Scientist: An aspartate sits on a helix of our target, a DUF3081 domain-containing protein, with a leucine and two lysines close by. I have a series of nanobody variants to compare at that site.

The target sequence is: MKNELDAKLLLKVFDLIYQKGEDFEDGKLYQGITAFSDIDGYTIYLKGNGVLLRFGFHNTYHLDYEHSKLKDVFMSKLESLVKEVD

The starting nanobody is: EVQLVESGGGLVQPGGSLRLSCAASGFTFYYYYMSWVRQAPGKGLEWIGRISRIDITKYNPSLESLVTISRDNSKNTLYLQMNSLRAEDTATYYCARPEGYGGRGDGLDFAYWGQGTTVTVSS

This is the structural model for those sequences.
Amino acid sequence: MKNELDAKLLLKVFDLIYQKGEDFEDGKLYQGITAFSDIDGYTIYLKGNGVLLRFGFHNTYHLDYEHSKLKDVFMSKLESLVKEVD
Amino acid sequence: EVQLVESGGGLVQPGGSLRLSCAASGFTFYYYYMSWVRQAPGKGLEWIGRISRIDITKYNPSLESLVTISRDNSKNTLYLQMNSLRAEDTATYYCARPEGYGGRGDGLDFAYWGQGTTVTVSS
């Protein structure tokens, strides 16, 4: 289980997706993960394969998903992207 | 309390170079995009550029050949290097921070600004 990504690394993954990704809706898409923010810029989002990660102030994140397998796949993908920025 | 303090301004001859610094305090510096903006006397604000959390820069196309933005996260400091300065580069230079993590510093909508440092390019 890789539920506790460091806030610094999550922010760097967001930036990687914005740097290397293609325009998609209101954000960027890179290797199956969409990155976007709310209109005020307070909250960022990472979305992929039926999972939505929401990250705001206070270094906490929340995941929405239907199955733990979807979450596991999503978190594994984020760990792979973390290695590109680490 | 969020604080941004610019320094390094002054009088410089045309063709000269100058490096401005912005000391940041009161927040976790490396969590945010940071930007430089300038204002010439009697003119509006002009966005210069910004730098991401992974050191990726974007510049105003009209200034791109003259400026370089960098940051030193260990010193909580943002830098603006300016080269080949001209009289029209005379301005007050500000560093600025977006309100939140999703702010990418691409415009003029910033929650926090420094007091500014004045650069005068004159023979």

Colleague: None of these binders has been made or assayed, so the structures and binding effects are all predictions. Each design modifies the best one so far, which we'll call the reference.

Scientist: Binder Y31, in CDR1, rests against target K8 and L11. True or false: Y31F strengthens binding.

Colleague: False; predicted binding gets far weaker, and no reliable pose emerges. Phenylalanine lacks only the hydroxyl, which suggests that group matters, though the contacts don't show why.

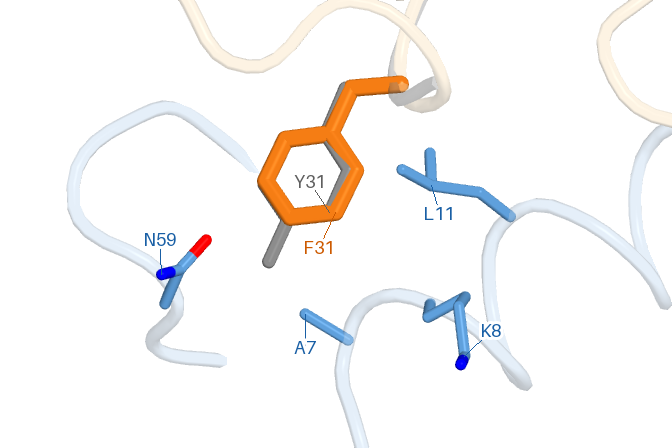
Y31F overlaid on the reference pose, with the old side chain gray, the new one orange and target A7, K8, L11 and N59 blue. Each close-up shows one of several predicted models, with close polar atoms joined by dashes; some don't hold up in repeat predictions, and the text doesn't count them.

Scientist: In CDR2, R53 touches target L11 and D15, making a salt bridge and a backbone hydrogen bond with the aspartate. Is R53I neutral for binding?

Colleague: No, it's predicted to be highly detrimental. The pose is uncertain, but isoleucine cannot pair with D15's negative charge, a likely cause.

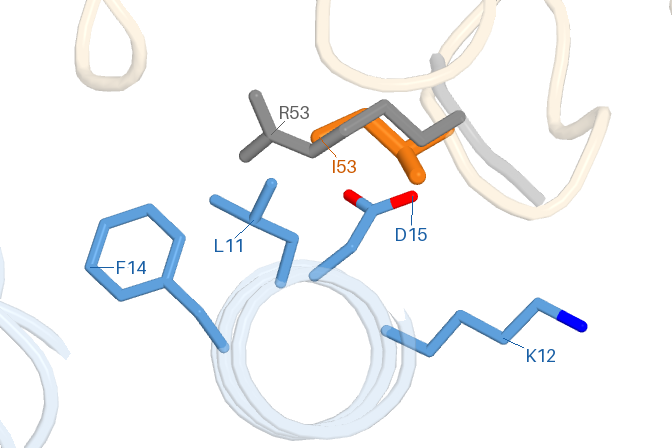
R53I beside target L11, K12, F14 and D15.

Scientist: R104, in CDR3, lies against target Y18. Before I put R104P on the order sheet, does it hurt binding?

Colleague: Yes, modelled binding suffers badly, and the binder can't be placed with confidence. Proline removes the long side chain and restricts the backbone; either could be responsible.

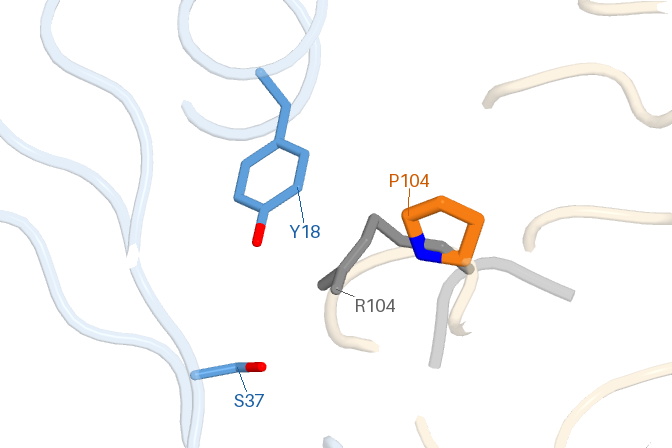
R104P with target Y18 and S37.

Scientist: Binder Y31 meets target K8 and L11, while binder I54 meets target K12 and D15. If Y31Q+I54K were built, would it beat the reference?

Colleague: Probably not; it's predicted to fall far short, with no dependable pose. Losing the ring or putting lysine near target K12 might hurt, but their effects can't be separated.

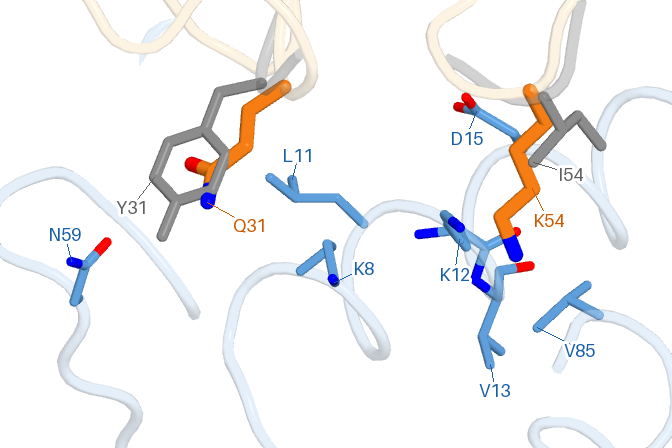
Y31Q+I54K overlaid on the reference pose, near target K8, L11, K12 and D15.

Scientist: True or false: Y31W, enlarging the ring against target K8 and L11, would cost some binding.

Colleague: True, computed binding drops, and the pose is unresolved. Taken with phenylalanine, this suggests that being aromatic isn't enough here.

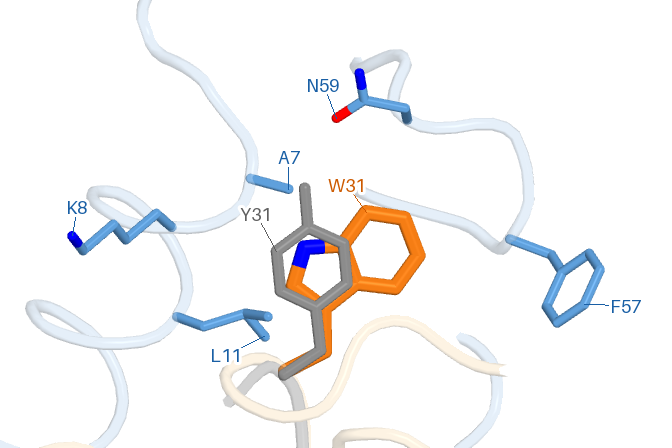
Y31W among target A7, K8, L11, F57 and N59.

Scientist: Y30, in CDR1, also leans on target K8. True or false: Y30E strengthens binding.

Colleague: True, predicted binding improves, and this becomes the reference. Glutamate keeps the K8 contact, and binder I54 now reaches target L16. An acid plausibly suits the nearby lysine, although no salt bridge appears.

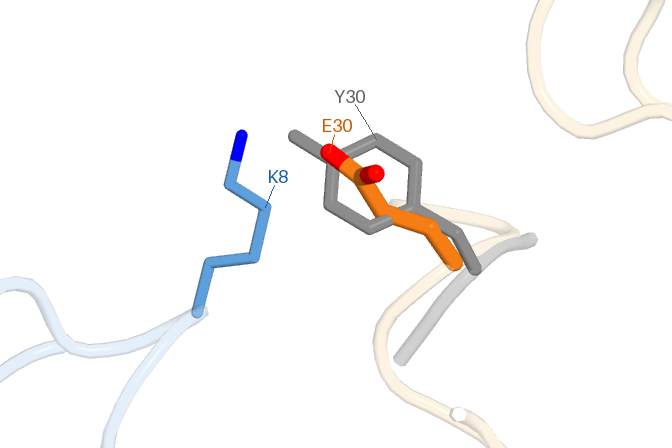
Y30E next to target K8.

Scientist: I56, in CDR2, contacts target Q19. Is I56V a neutral replacement?

Colleague: No, it's predicted to be beneficial, so it joins Y30E in the reference. Valine still touches Q19, while binder I54 leaves target L16. The smaller side chain may fit more easily, but the contacts offer no clear explanation.

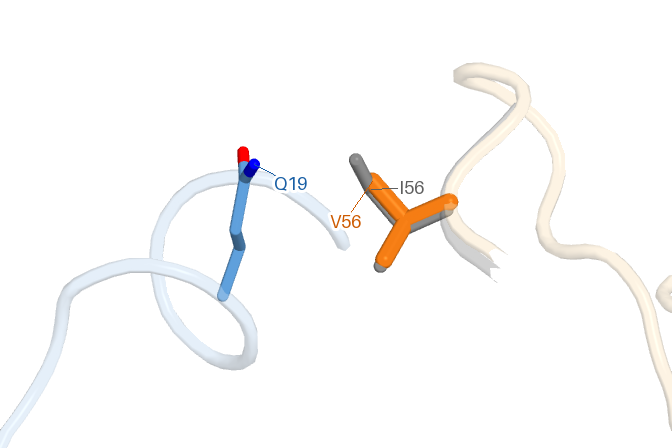
I56V next to target Q19.

Scientist: Y101, in CDR3, nestles against target L11, F55 and G56. Before I order Y101L, does it hurt binding?

Colleague: Yes, binding is expected to suffer. Leucine keeps L11 and F55 and makes a backbone hydrogen bond with target G41, but loses G56. It probably fills this patch less well than tyrosine's ring.

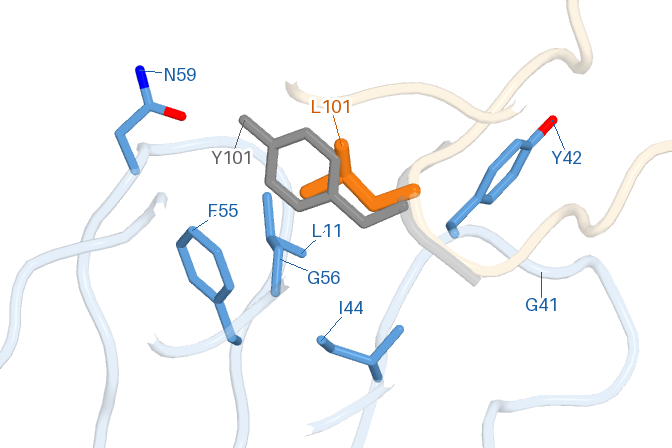
Y101L with target L11, G41, F55 and G56.

Scientist: Binder G103 shares a backbone hydrogen bond with target G41, and binder R104 touches target Y18. Would G103Y+R104M beat the reference?

Colleague: Probably not; they're predicted to be about even, so the reference stays. The new tyrosine meets target F14 and Y18 but drops the G41 bond, and methionine finds no steady partner. Binder I54 gains target Q19, and binder Y101 bonds to G41's backbone. Gains and losses may cancel.

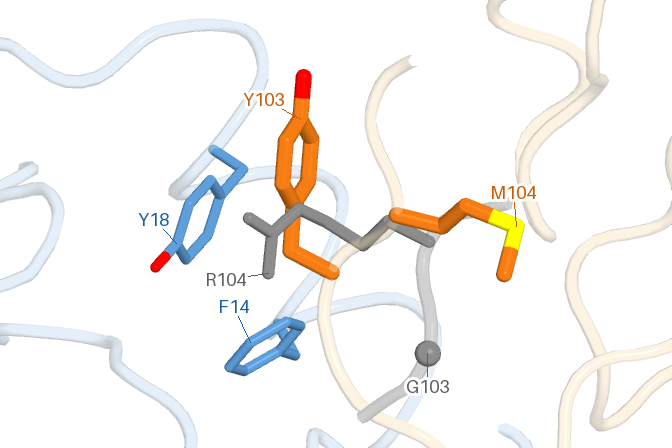
G103Y+R104M near target F14 and Y18, with the reference binder overlaid on the new pose.

Scientist: Binder V56 touches target Q19, and E99 in CDR3 touches target Y42. True or false: V56K+E99F would cost some binding.

Colleague: True, predicted binding falls. Both positions keep their partners, binder E30 gains a salt bridge to target K8, and binder Y101 a backbone bond to target G41. That doesn't explain the decline, and neither replacement can be singled out.

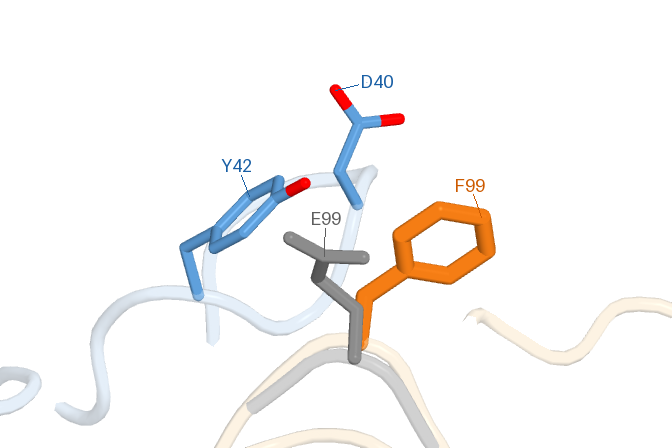
E99F beside target D40 and Y42.

Scientist: Back to binder Y101, against target L11, F55 and G56. True or false: Y101R strengthens binding.

Colleague: False; computed binding gets much weaker. Arginine retains L11 and F55 and hydrogen-bonds to target N59 and the backbones of G41 and G56. As with leucine, the ring is probably missed, and a charge in this greasy patch may cost more than those bonds return.

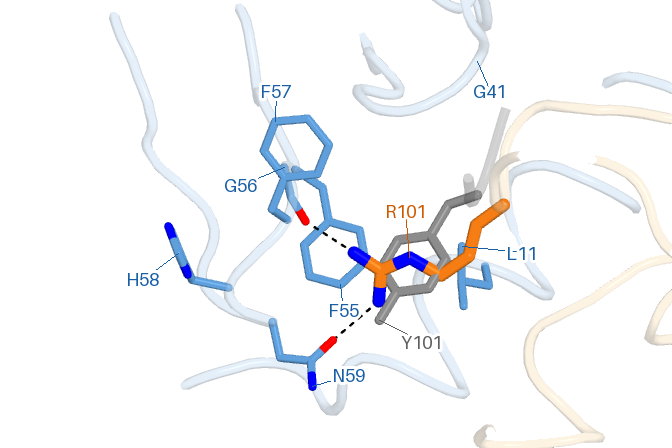
Y101R among target L11, G41, F55, G56 and N59.

Scientist: In the reference, binder Y31 covers target A7, K8 and L11, while binder R53 engages target L11 and D15. Is Y31W+R53N neutral?

Colleague: No, it's strongly detrimental in the prediction, with no trustworthy pose. Tryptophan already fares poorly alone, and asparagine cannot form the salt bridge, so both may contribute.

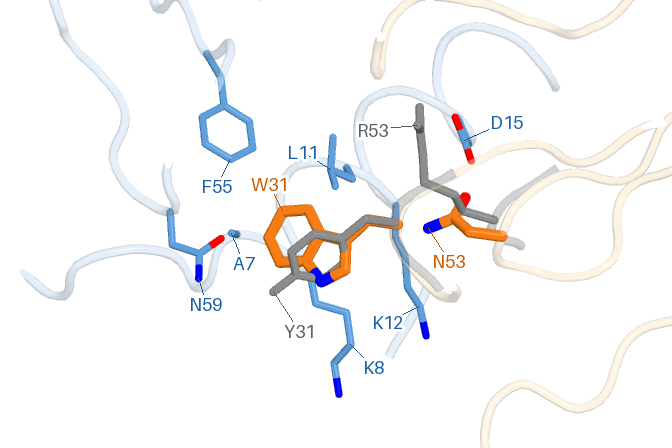
Y31W+R53N overlaid on the reference pose, near target A7, K8, L11 and D15.

Scientist: Binder I54 sits against target K12 and D15. Before I54F goes on the order sheet, does it hurt?

Colleague: Yes, modelled binding suffers. Phenylalanine adds contacts with target K8 and L11, and binder Y101 gains a backbone bond to target G41. However, binder E30 leaves K8, and binder R53 loses its packing and backbone bond with D15. The ring seems to crowd its neighbours.

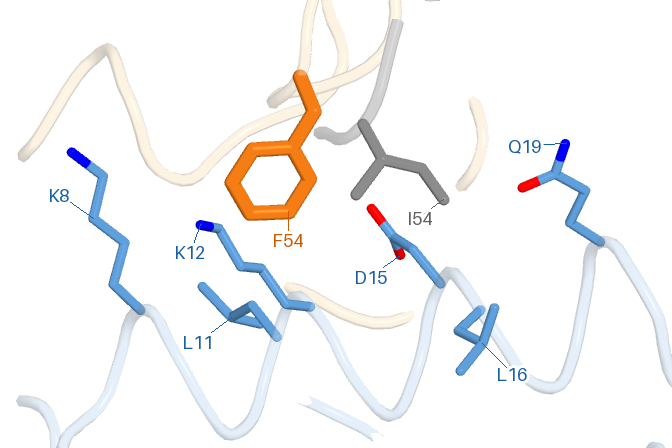
I54F with target K8, L11, K12 and D15.

Scientist: Binder E30 touches target K8, and binder E99 touches target Y42. Assuming E30D+E99R were built, would it beat the reference?

Colleague: Most likely, yes; predicted binding improves, and both replacements carry forward. D30 forms a salt bridge with K8, and R99 stays against Y42. The backbones of binder G100, Y101 and G102 gain hydrogen bonds to target G41, Y42 and S37, respectively. Better charge matching, including arginine near target D40, may help, but the credit belongs to the pair.

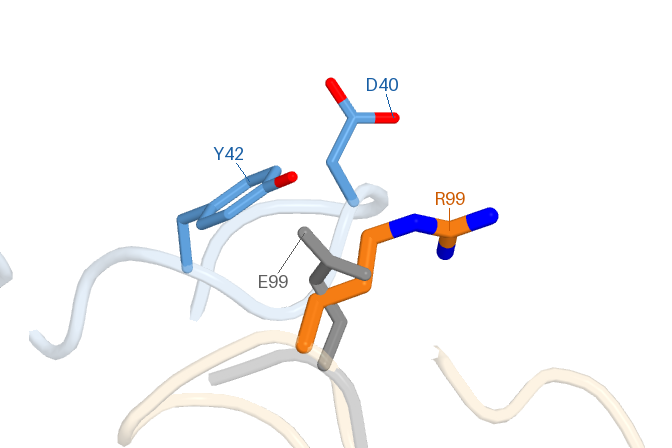
E99R beside target D40 and Y42.

Scientist: True or false: R99F, replacing that arginine against target Y42, would cost some binding.

Colleague: True, some binding is lost in the prediction. Phenylalanine still touches Y42, but binder Y101 loses its backbone bond to that residue. A positive charge may suit the neighbourhood of target D40 better, though no salt bridge is modelled there.

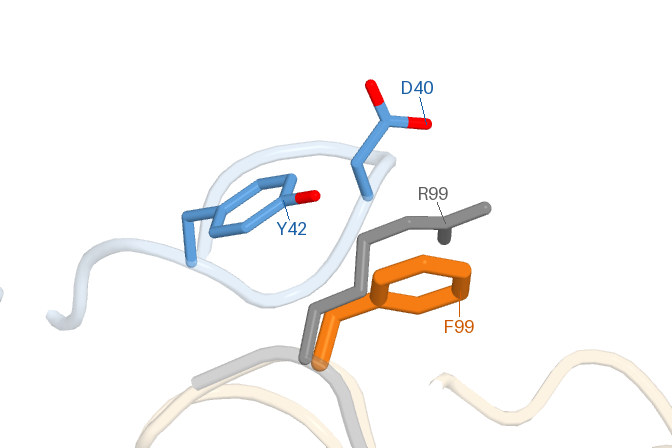
R99F beside target D40 and Y42.

Scientist: S52, in CDR2, only grazes target D15. True or false: S52Q strengthens binding.

Colleague: False; predicted binding is far weaker. Glutamine makes no lasting contact. Binder Y101 gains a backbone bond to target G41, but binder D30 loses its packing against target K8, and binder R53 its packing and backbone bond with D15. The longer side chain probably disturbs the fit along the helix.

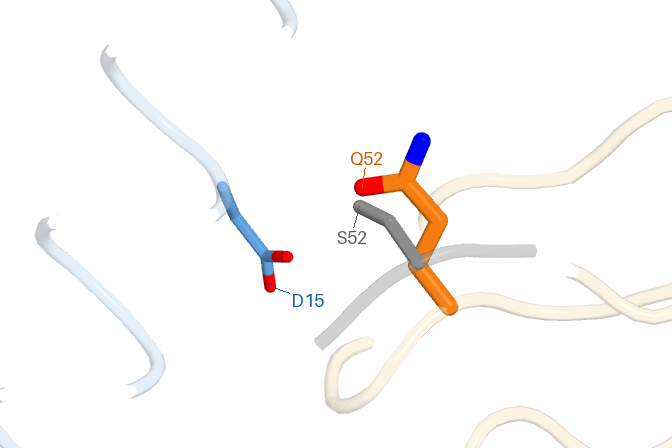
S52Q near target D15.

Scientist: The backbone of G102, in CDR3, hydrogen-bonds to target S37 and G41. Is G102A neutral?

Colleague: No, it's predicted to be very detrimental. Alanine keeps the G41 bond and presses against target G41 and Y42, but loses S37. Binder G100, Y101 and G103 also lose backbone bonds to that target loop. Even a methyl group may prevent the close approach or backbone shape that glycine allows.

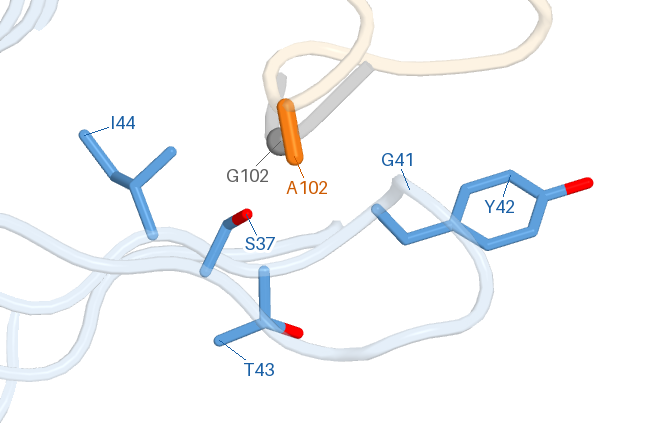
G102A with target S37, G41, Y42, T43 and I44.

Scientist: Y33, in CDR1, rests on target D15 and hydrogen-bonds to it. Before I order Y33D, does it hurt binding?

Colleague: Yes, computed binding suffers greatly. The new aspartate sits close to D15, so repulsion probably compounds the lost hydrogen bond. Binder R104 gains a salt bridge to D15, and binder Y101 switches its backbone bond from target Y42 to G41, while binder G100 and G102 lose their respective bonds to target G41 and S37.

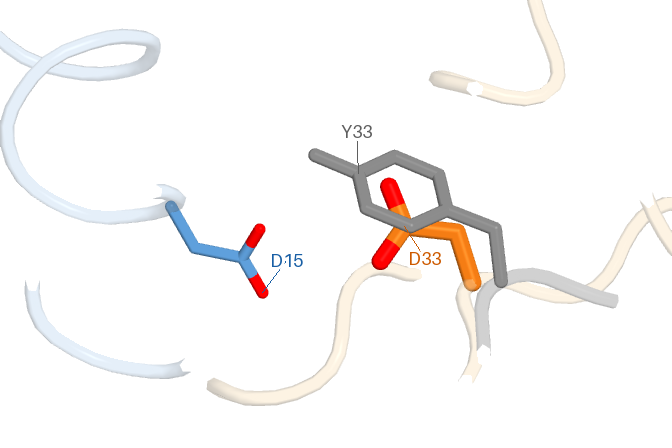
Y33D near target D15.

Scientist: Which design comes out best overall?

Colleague: The one carrying Y30D+I56V+E99R relative to the start. Its predicted binding is far better than the starting nanobody's, with moderate confidence in the interface.

Its sequence is: EVQLVESGGGLVQPGGSLRLSCAASGFTFDYYYMSWVRQAPGKGLEWIGRISRIDVTKYNPSLESLVTISRDNSKNTLYLQMNSLRAEDTATYYCARPRGYGGRGDGLDFAYWGQGTTVTVSS

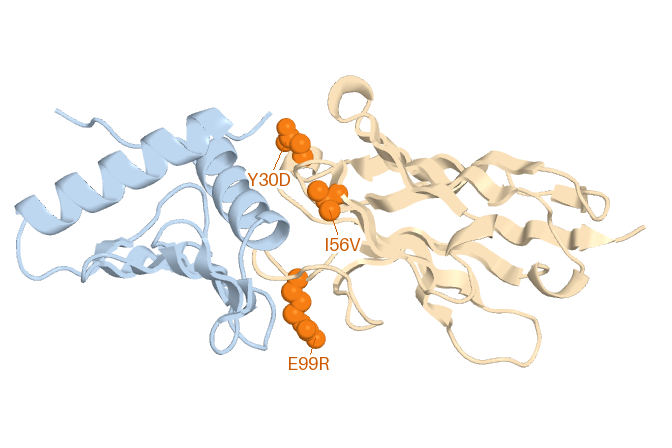
The final complex, with the target pale blue, the binder pale orange and the side chains that differ from the start as orange spheres.

Scientist: So what does this target want from a binder?

Colleague: Along the target helix, the predictions favor binder R53 and Y33 around target D15, supplying a positive charge and a hydrogen-bond donor. They favor tyrosine at binder 31 over target A7, K8 and L11, and an acid at binder 30 beside K8. In CDR2, modest size is preferred: serine at 52, isoleucine at 54 and valine at 56.

In CDR3, they favor Y101 against target L11 and F55, within a glycine-rich stretch whose backbone bonds to target S37, G41 and Y42. Arginine is preferred to phenylalanine at binder 99 and to proline at 104.

They argue against an acid facing target D15, other rings at binder 31, extra bulk at 52, 54 or 102, and leucine or arginine at 101. Added contacts are a poor guide when they come at the expense of the fit around target D15 or the backbone bonds to the target loop.